Designing a minibinder for an EthD domain protein

The surface this binder covers, on an EthD domain-containing protein from Helotiales, is built from helices and a neighbouring strand, and it mixes hydrophobic side chains with charged ones.

The target's sequence is: MSCATVTILYPSGSDINFDMSYYLSSHMPMLLKSWKSYGLTNYTVSKPAEGPYVCICYLNFSSFEGFKKASEGPERKAIREDVQNYTNSKVVLVPAEVVGSV

The starting design, a helical binder of 80 residues, is: SLAERLLAVVDTMIEQNSGISDEAAARLRSIVENFAEDYSEEQEEELIELIEEARELYEEEGLSDEELVDALRWRLFFAQ

Structure prediction before any mutation:
């Protein structure tokens, strides 16, 4: 079993809003609590300097199998439904196996 | 219900592919039942097409049972 990252990308746009305060204070703490048992160990939220995204979040899972279980878990509905409380961007998720790190 | 109709499609796939293990068949059914709760009746045709895409990949690319289960999981997970 290998570690995984899940990169969460929020596309920018002229009519796109993103409430970073809510994301950091409410959404991400709820997501961490919901998915900790599946091996979510930590996350990093970044505000891009420029380009096509308004926010990028990196999730770290102790295993890819953990994320597979999280993706099927009952917590996913509340996490998905909360998105409308901080953004109208159509989130993109990119799960990936870690193949190297320092 | 939507779950019942999607499960009928999965059961047809399992019947058409005798190489699918009983364990994988159970996982495929479980994934469909679980994710059916996320969608509306209006999405049935789209979801059937996604299940058929996973079946076609399995048959045409020679996927393992585990790869088939993964293909179905991600198609349904990302369909929202």
């Amino acid at each position: 079993m290998s570690c995984a990252t899940v990169t969460i990308l929020y596309p920018s746009g002229s009519d796109i809003n993103f409430d970073m305060s809510y994301y950091l204070s409410s959404h991400m703490p709820m997501l961490l609590k919901s998915w900790k048992s599946y091996g979510l160990t930590n996350y990093t939220v970044s505000k891009p300097a420029e380009g096509p995204y308004v926010c990028i979040c990196y999730l770290n899972f102790s295993s890819f199998e953990g994320f597979k279980k999280a993706s099927e878990g009952p917590e996913r509905k509340a996490i998905r439904e909360d998105v409308q409380n901080y953004t109208n961007s159509k989130v993109v998720l990119v799960p990936a196996e870690v193949v190297g790190s320092v | 219900s939507l779950a019942e109709r999607l499960l009928a499609v999965v059961d047809t796939m399992i019947e058409q592919n005798s190489g699918i293990s009983d364990e994988a068949a159970a996982r495929l059914r479980s994934i469909v039942e679980n994710f059916a709760e996320d969608y509306s009746e209006e999405q049935e045709e789209e979801l059937i097409e996604l299940i058929e895409e996973a079946r076609e990949l399995y048959e045409e690319e020679g996927l393992s049972d585990e790869e088939l289960v993964d293909a179905l999981r991600w198609r349904l997970f990302f369909a929202q």

All structures and outcomes here are a model's predictions, untested by experiment. Each design edits the best binder so far, called the reference, and is compared with it. Edits carry forward only when a design becomes the reference.

What happens with Phe35Leu, Asp38Asn and Gln80Gly? In the binder's second helix, Phe35 rests against target Ser71, Glu72 and Arg76, and Asp38 forms salt bridges with target Arg76 and Arg80. Terminal Gln80 hydrogen-bonds to that last arginine. The model finds binding far less likely and cannot place the binder reliably. Losing the charge pairing may contribute.

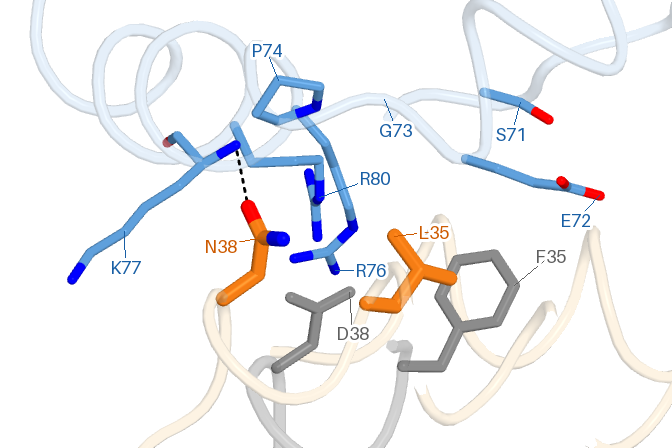
Phe35Leu and Asp38Asn, old side chains gray and new ones orange, beside target Ser71, Glu72, Arg76 and Arg80 in blue. Each close-up shows one of several predicted models, with close polar atoms joined by dashes; a bond that most other predictions lack is treated as absent in the text.

How do Arg73Lys, Phe77Glu and Phe78Leu fare? In the binder's fourth helix, Arg73 pairs with target Glu72 and Phe77 covers target Phe67, Ser71 and Leu93. Just beyond, Phe78 meets target Leu93 and Pro95. Binding is predicted to be far less likely, with no dependable arrangement. A glutamate would probably be costly to bury on this largely hydrophobic patch.

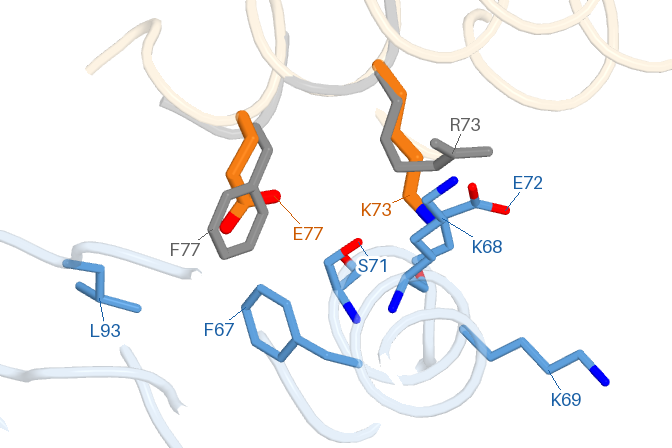
Arg73Lys and Phe77Glu, overlaid on the reference pose, near target Phe67, Glu72 and Leu93.

What about Ile31Tyr, Phe35Arg and Trp74Asn? Binder Ile31 grazes target Glu72, Phe35 leans on target Arg76, and Trp74 spans target Phe64, Phe67, Lys68 and Ser71. By the model, this design is far less likely to bind. Its placement is uncertain, but two neighbouring arginines could repel each other.

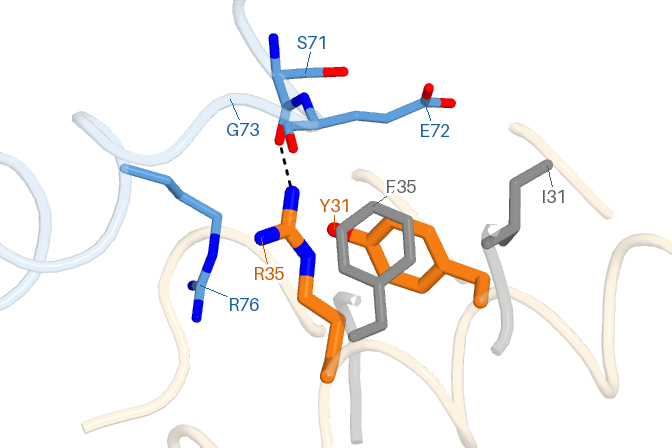
Phe35Arg and Ile31Tyr beside target Ser71, Glu72 and Arg76.

What follows from Asp38Thr, Arg73Lys and Phe78Trp? The old residues engage the target's two arginines, its Glu72, and its Leu93 and Pro95, respectively. The model rates binding far less likely and offers no trustworthy complex. One possible cause is that neutral threonine cannot keep aspartate's salt bridges.

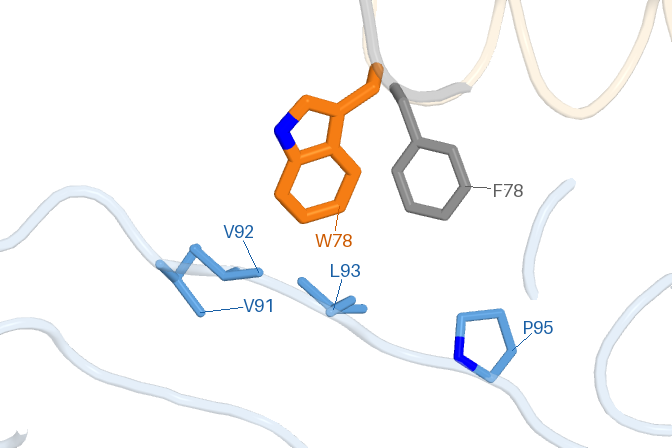
Phe78Trp, overlaid on the reference pose, near target Val91, Leu93 and Pro95.

Where do Ile31Leu, Glu52Gln, Asp70Met and Gln80Asn lead? Binder Ile31 brushes target Glu72, Glu52 has no steady partner, Asp70 pairs with target Lys68, and Gln80 hydrogen-bonds to target Arg80. The design is predicted to be less likely to bind. Without a reliable structure, the cause stays open.

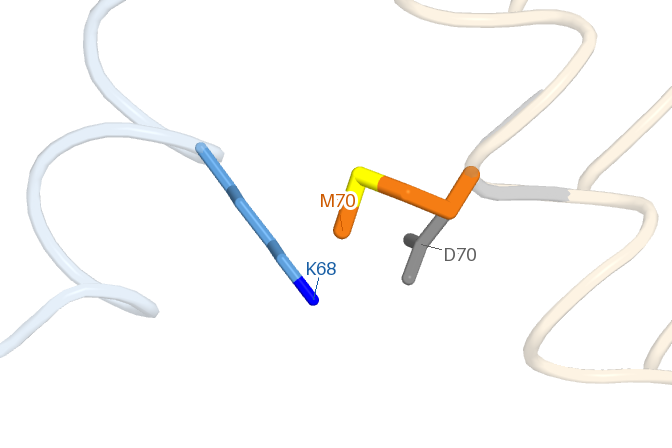
Asp70Met, overlaid on the reference pose, beside target Lys68.

What if Ile31Leu comes with Tyr39Phe and Phe77Met? Binder Ile31 skims target Glu72, Tyr39 makes no lasting contact, and Phe77 covers target Phe67, Ser71 and Leu93. The model finds this design more likely to bind, and it becomes the reference. Leu31 now presses against target Glu72, although binder Arg27 loses its salt bridge there, and Met77 keeps target Phe67 and Ser71. Leucine's shape or methionine's flexibility may improve the fit.

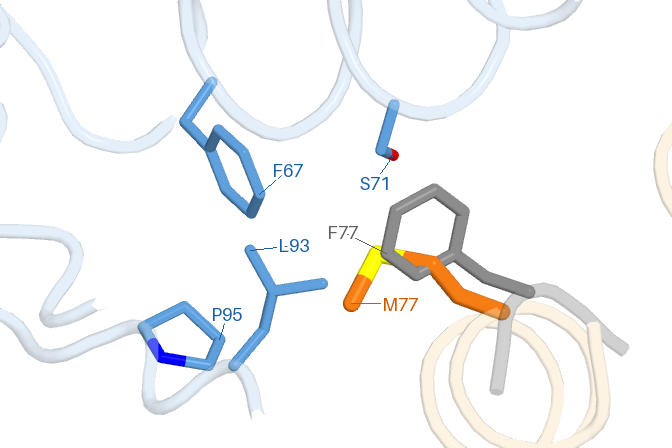
Phe77Met with target Phe67, Ser71, Leu93 and Pro95.

How does this reference take Asn34Tyr, Trp74Leu and Gln80His? Binder Asn34 hydrogen-bonds to target Arg76 and the Glu72 backbone, Trp74 touches target Phe64, Phe67, Lys68 and Pro95, and Gln80 bonds to target Arg80. Binding becomes far less likely in the model, which settles on no clear pose. Disturbing hydrogen bonds and packing together may be responsible.

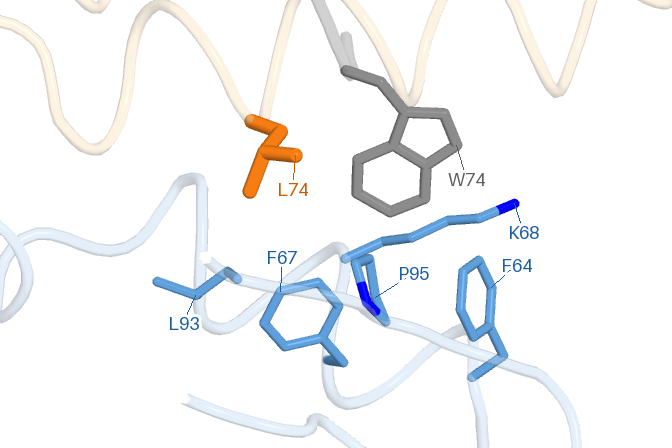
Trp74Leu among target Phe64, Phe67, Lys68 and Pro95.

And Asp38Tyr, Met77Ser and Phe78Leu? These replace the binder's partners for target Arg76 and Arg80, Phe67 and Ser71, and Pro95, respectively. The prediction is a design far less likely to bind, with no secure placement. It plausibly suffers from losing both negative charge and hydrophobic bulk.

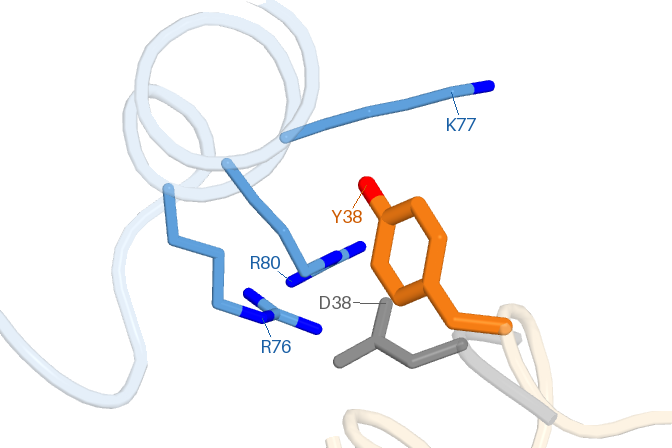
Asp38Tyr, overlaid on the reference pose, near target Arg76, Lys77 and Arg80.

What comes of Thr12Asp, Ser18Pro, Asp70Met and Trp74Thr? The first two positions lack steady target contacts, while Asp70 pairs with target Lys68 and Trp74 covers target Phe64, Phe67, Lys68 and Pro95. By the model, binding is far more likely, and all four edits enter the reference. The binder shifts: Met70 takes over tryptophan's partners, Thr74 meets target Leu93 and Pro95, Asp38 settles against target Arg76 and Lys77, and Phe39 reaches target Arg80. Binder Glu66 and Arg73 also escape like-charge encounters with target Glu65 and Lys68. Asp70Met appears earlier in a losing design that retains Trp74, so methionine may need a smaller neighbour, though no edit is isolated.

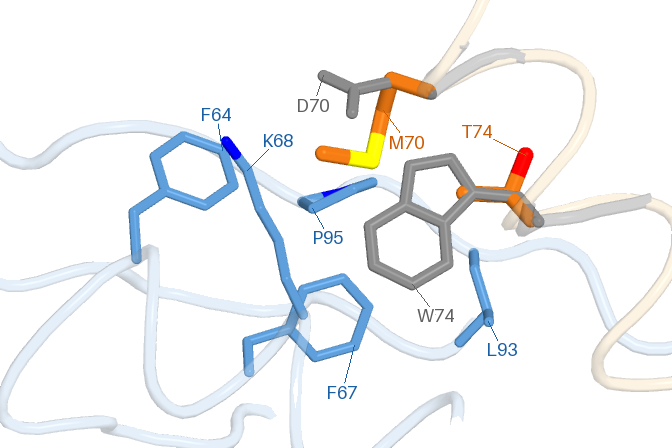
Trp74Thr and Asp70Met, with the old binder overlaid on the new pose, near target Phe64, Phe67, Lys68, Leu93 and Pro95.

What do Glu37Lys, Glu49Ala and Glu67Gln do? Binder Glu37 grazes target Arg76, and the others have no regular partner. The predicted chance of binding is about the same, so the reference stays. None of the new residues holds a target contact, which probably explains the indifference.

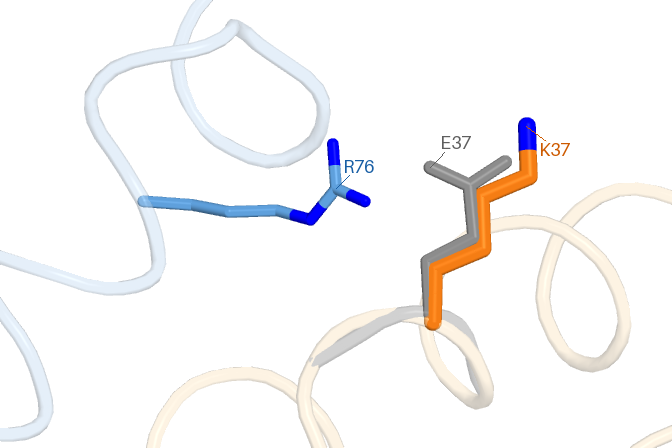
Glu37Lys near target Arg76.

How about Met70Asn, Thr74Val and Ala79Pro? Binder Met70 covers target Phe64, Phe67, Lys68 and Pro95, Thr74 meets target Leu93 and Pro95, and Ala79 brushes target Arg80. The model finds binding about as likely, and the edits are dropped. Asn70 retains only target Phe64, while Val74, shaped like threonine, keeps both partners. Binder Arg73 gains target Phe67, perhaps offsetting the lost packing.

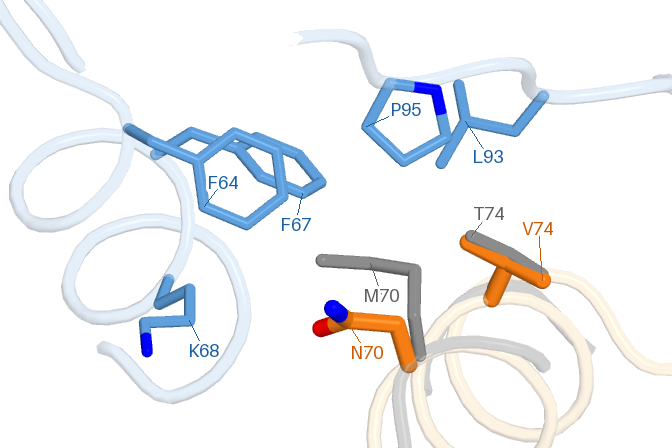
Met70Asn and Thr74Val with target Phe64, Phe67, Leu93 and Pro95.

What if those same two sites receive Met70Tyr and Thr74Leu, while Phe35Asn replaces the ring against target Arg76? This design is far less likely to bind, by the model, and its pose is unresolved. Larger residues might crowd the fourth helix's contact face, or the missing ring might matter more.

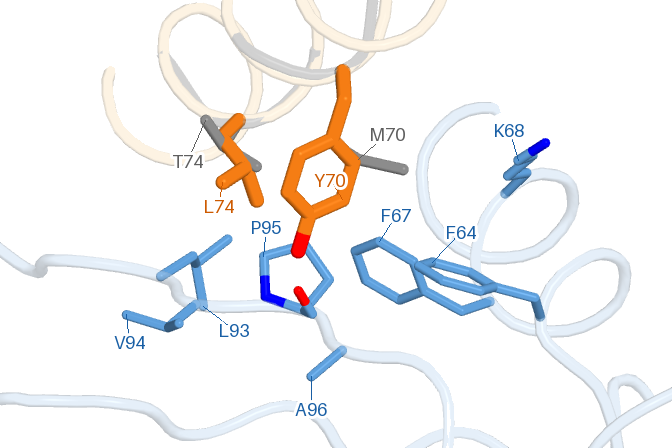
Met70Tyr and Thr74Leu, overlaid on the reference pose, near target Phe64, Phe67, Leu93 and Pro95.

What results from Ser30Arg, Asp38Trp and Met77Trp? Binder Ser30 has no steady contact, Asp38 bridges the target arginines, and Met77 nestles among target Trp35, Phe67, Ser71 and Leu93. The modelled likelihood of binding falls sharply, and no convincing complex emerges. Tryptophan cannot supply aspartate's charge and may be too bulky for methionine's site.

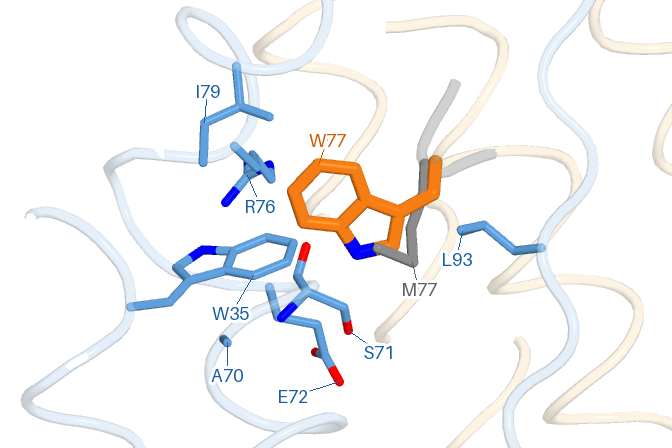
Met77Trp, overlaid on the reference pose, near target Trp35, Ser71 and Leu93.

How do Ser30Gly, Phe39Tyr and Arg73His compare? Binder Ser30 lacks a partner, Phe39 touches target Arg80, and Arg73 pairs with target Glu72 while hydrogen-bonding to target Ser71 and the Lys68 backbone. The model judges binding far less likely. Tyr39 adds a hydrogen bond to target Arg80, but His73 loses the salt bridge and backbone bond. Histidine probably lacks the reach and charge, and glycine may also loosen the second helix.

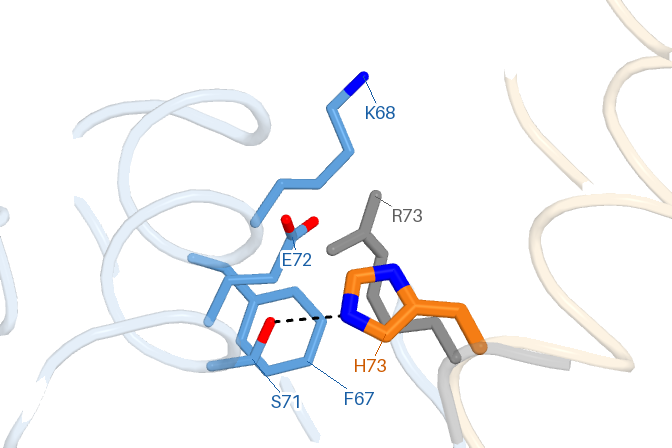
Arg73His beside target Phe67, Lys68, Ser71 and Glu72.

What changes with Asn34Met, Glu66Asp and Phe78Tyr? Binder Asn34 bonds through its backbone to target Arg76, Glu66 has no steady partner, and Phe78 sits among target Ile79, Arg80, Val83, Val91 and Leu93. Binding is predicted to be about as likely, leaving the reference in place. Met34 keeps the backbone bond and lies against target Glu72 and Arg76, while Tyr78 retains target Val83, Val91 and Leu93. A similar ring seems to preserve enough packing.

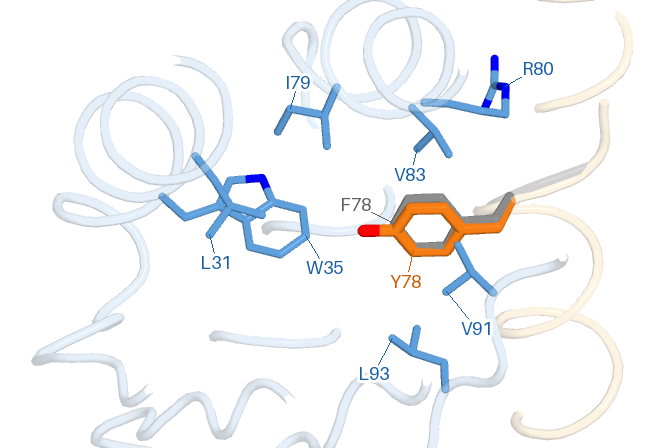
Phe78Tyr among target Ile79, Arg80, Val83, Val91 and Leu93.

What is the effect of Glu46Gln, Leu50Ala and Ala79Pro? The first two, in the binder's third helix, make no lasting target contact, and Ala79 skims target Arg80. The design is more likely to bind, by the model, and becomes the reference. The edited residues gain no contacts, and Phe78 loses target Ile79, but binder Gln80 now rests on target Lys90 with a backbone hydrogen bond. Proline may steer the tail, yet its earlier appearance brings no gain, so the cause is uncertain.

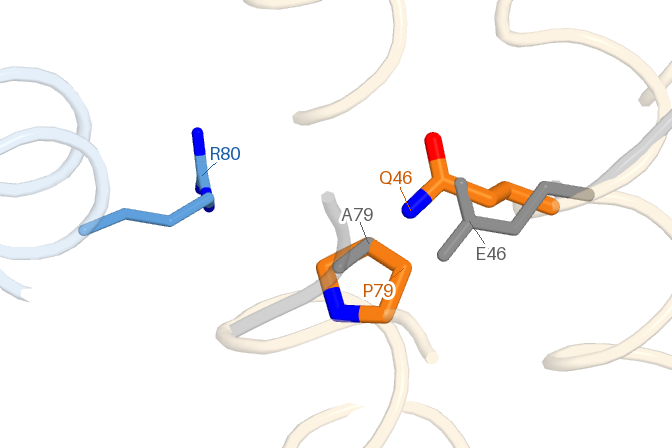
Ala79Pro and Glu46Gln, shown with target Arg80.

Where do Phe35Tyr, Asp38Asn and Phe39Leu take this reference? Binder Phe35 leans on target Arg76, Phe39 on target Arg80, and Asp38 pairs with both. The model makes binding far less likely. Tyr35 adds a hydrogen bond to the target's Ser71 backbone, but Asn38 only grazes target Lys77 and Leu39 scarcely reaches target Arg80. The weakened hold on the arginines is a likely cause.

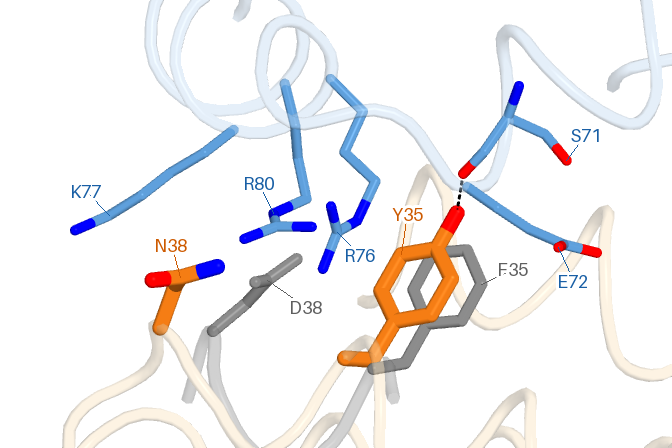
Phe35Tyr and Asp38Asn near target Ser71, Arg76, Lys77 and Arg80.

What of Asn34Arg, Asp38Glu, Glu66Gln and Met77His? Binder Asn34 hydrogen-bonds to target Arg76, Asp38 bridges both target arginines, Glu66 brushes target Lys68, and Met77 touches target Trp35, Phe67, Ser71 and Leu93. Binding is computed to be far less likely, with no reliable pose. Although glutamate keeps the charge, its length may misplace it, and polar histidine may suit methionine's site poorly.

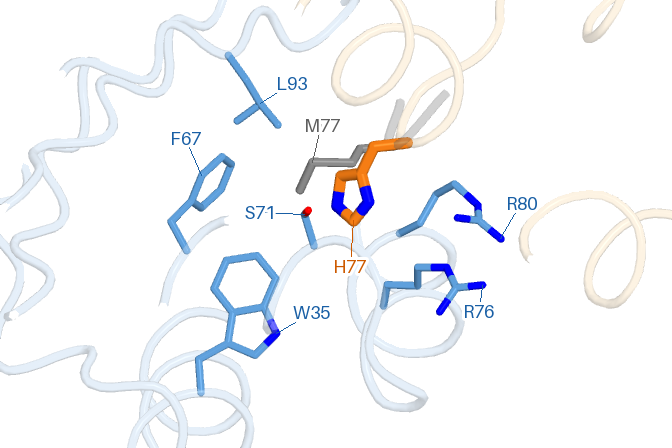
Met77His among target Trp35, Phe67, Ser71 and Leu93.

How do Phe35Asn, Asp38Asn and Phe78Trp turn out? Binder Phe35 and Asp38 share target Arg76, Asp38 also pairs with target Arg80, and Phe78 meets target Arg80, Val83, Val91 and Leu93. The model considers this design far less likely to bind and cannot position it firmly. Lost charge pairing and an oversized ring could both contribute.

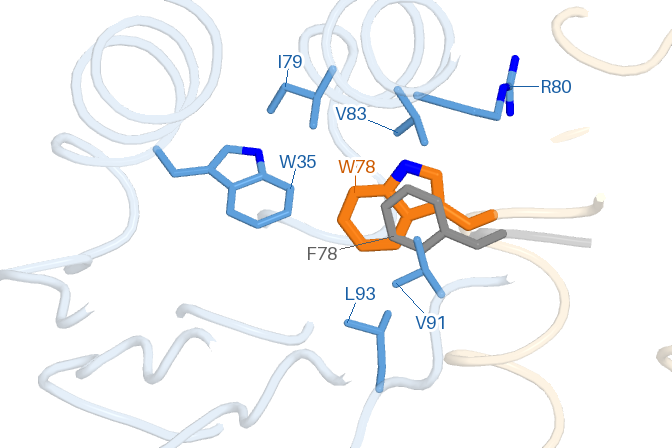
Phe78Trp near target Arg80, Val83, Val91 and Leu93.

The best design overall carries Thr12Asp, Ser18Pro, Ile31Leu, Tyr39Phe, Glu46Gln, Leu50Ala, Asp70Met, Trp74Thr, Phe77Met and Ala79Pro. The model is confident of its interface and finds it far more likely to bind than the start.

Its sequence is: SLAERLLAVVDDMIEQNPGISDEAAARLRSLVENFAEDFSEEQEEQLIEAIEEARELYEEEGLSDEELVMALRTRLMFPQ

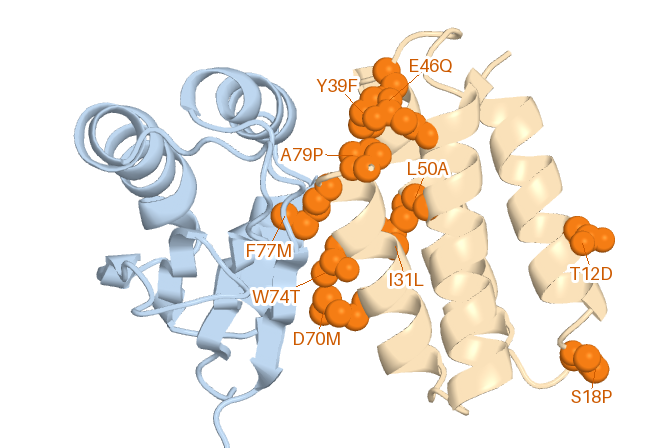
The final complex, with the target pale blue, the binder pale orange and side chains that differ from the start as orange spheres.

For this target's charged residues, the predictions favor an aspartate at binder position 38, pairing with target Arg76 and Arg80 and flanked by phenylalanines at 35 and 39. They also favor an arginine at 73 and a leucine at 31, both reaching target Glu72.

For the hydrophobic surface, they favor a flexible methionine at binder position 77 against target Trp35, Phe67 and Leu93, phenylalanine or tyrosine at 78 against target Val83 and Val91, and a small branched threonine or valine at 74 over target Leu93 and Pro95. Methionine at 70 covers target Phe64 and Phe67, though asparagine is tolerated.

The predictions argue against replacing binder Phe35, Asp38 or Arg73, even with similar residues, against polar or very bulky side chains at 77, and against leucine at 74 or leucine or tryptophan at 78. Because the edits always come in groups, each preference is an inference from the pattern across designs.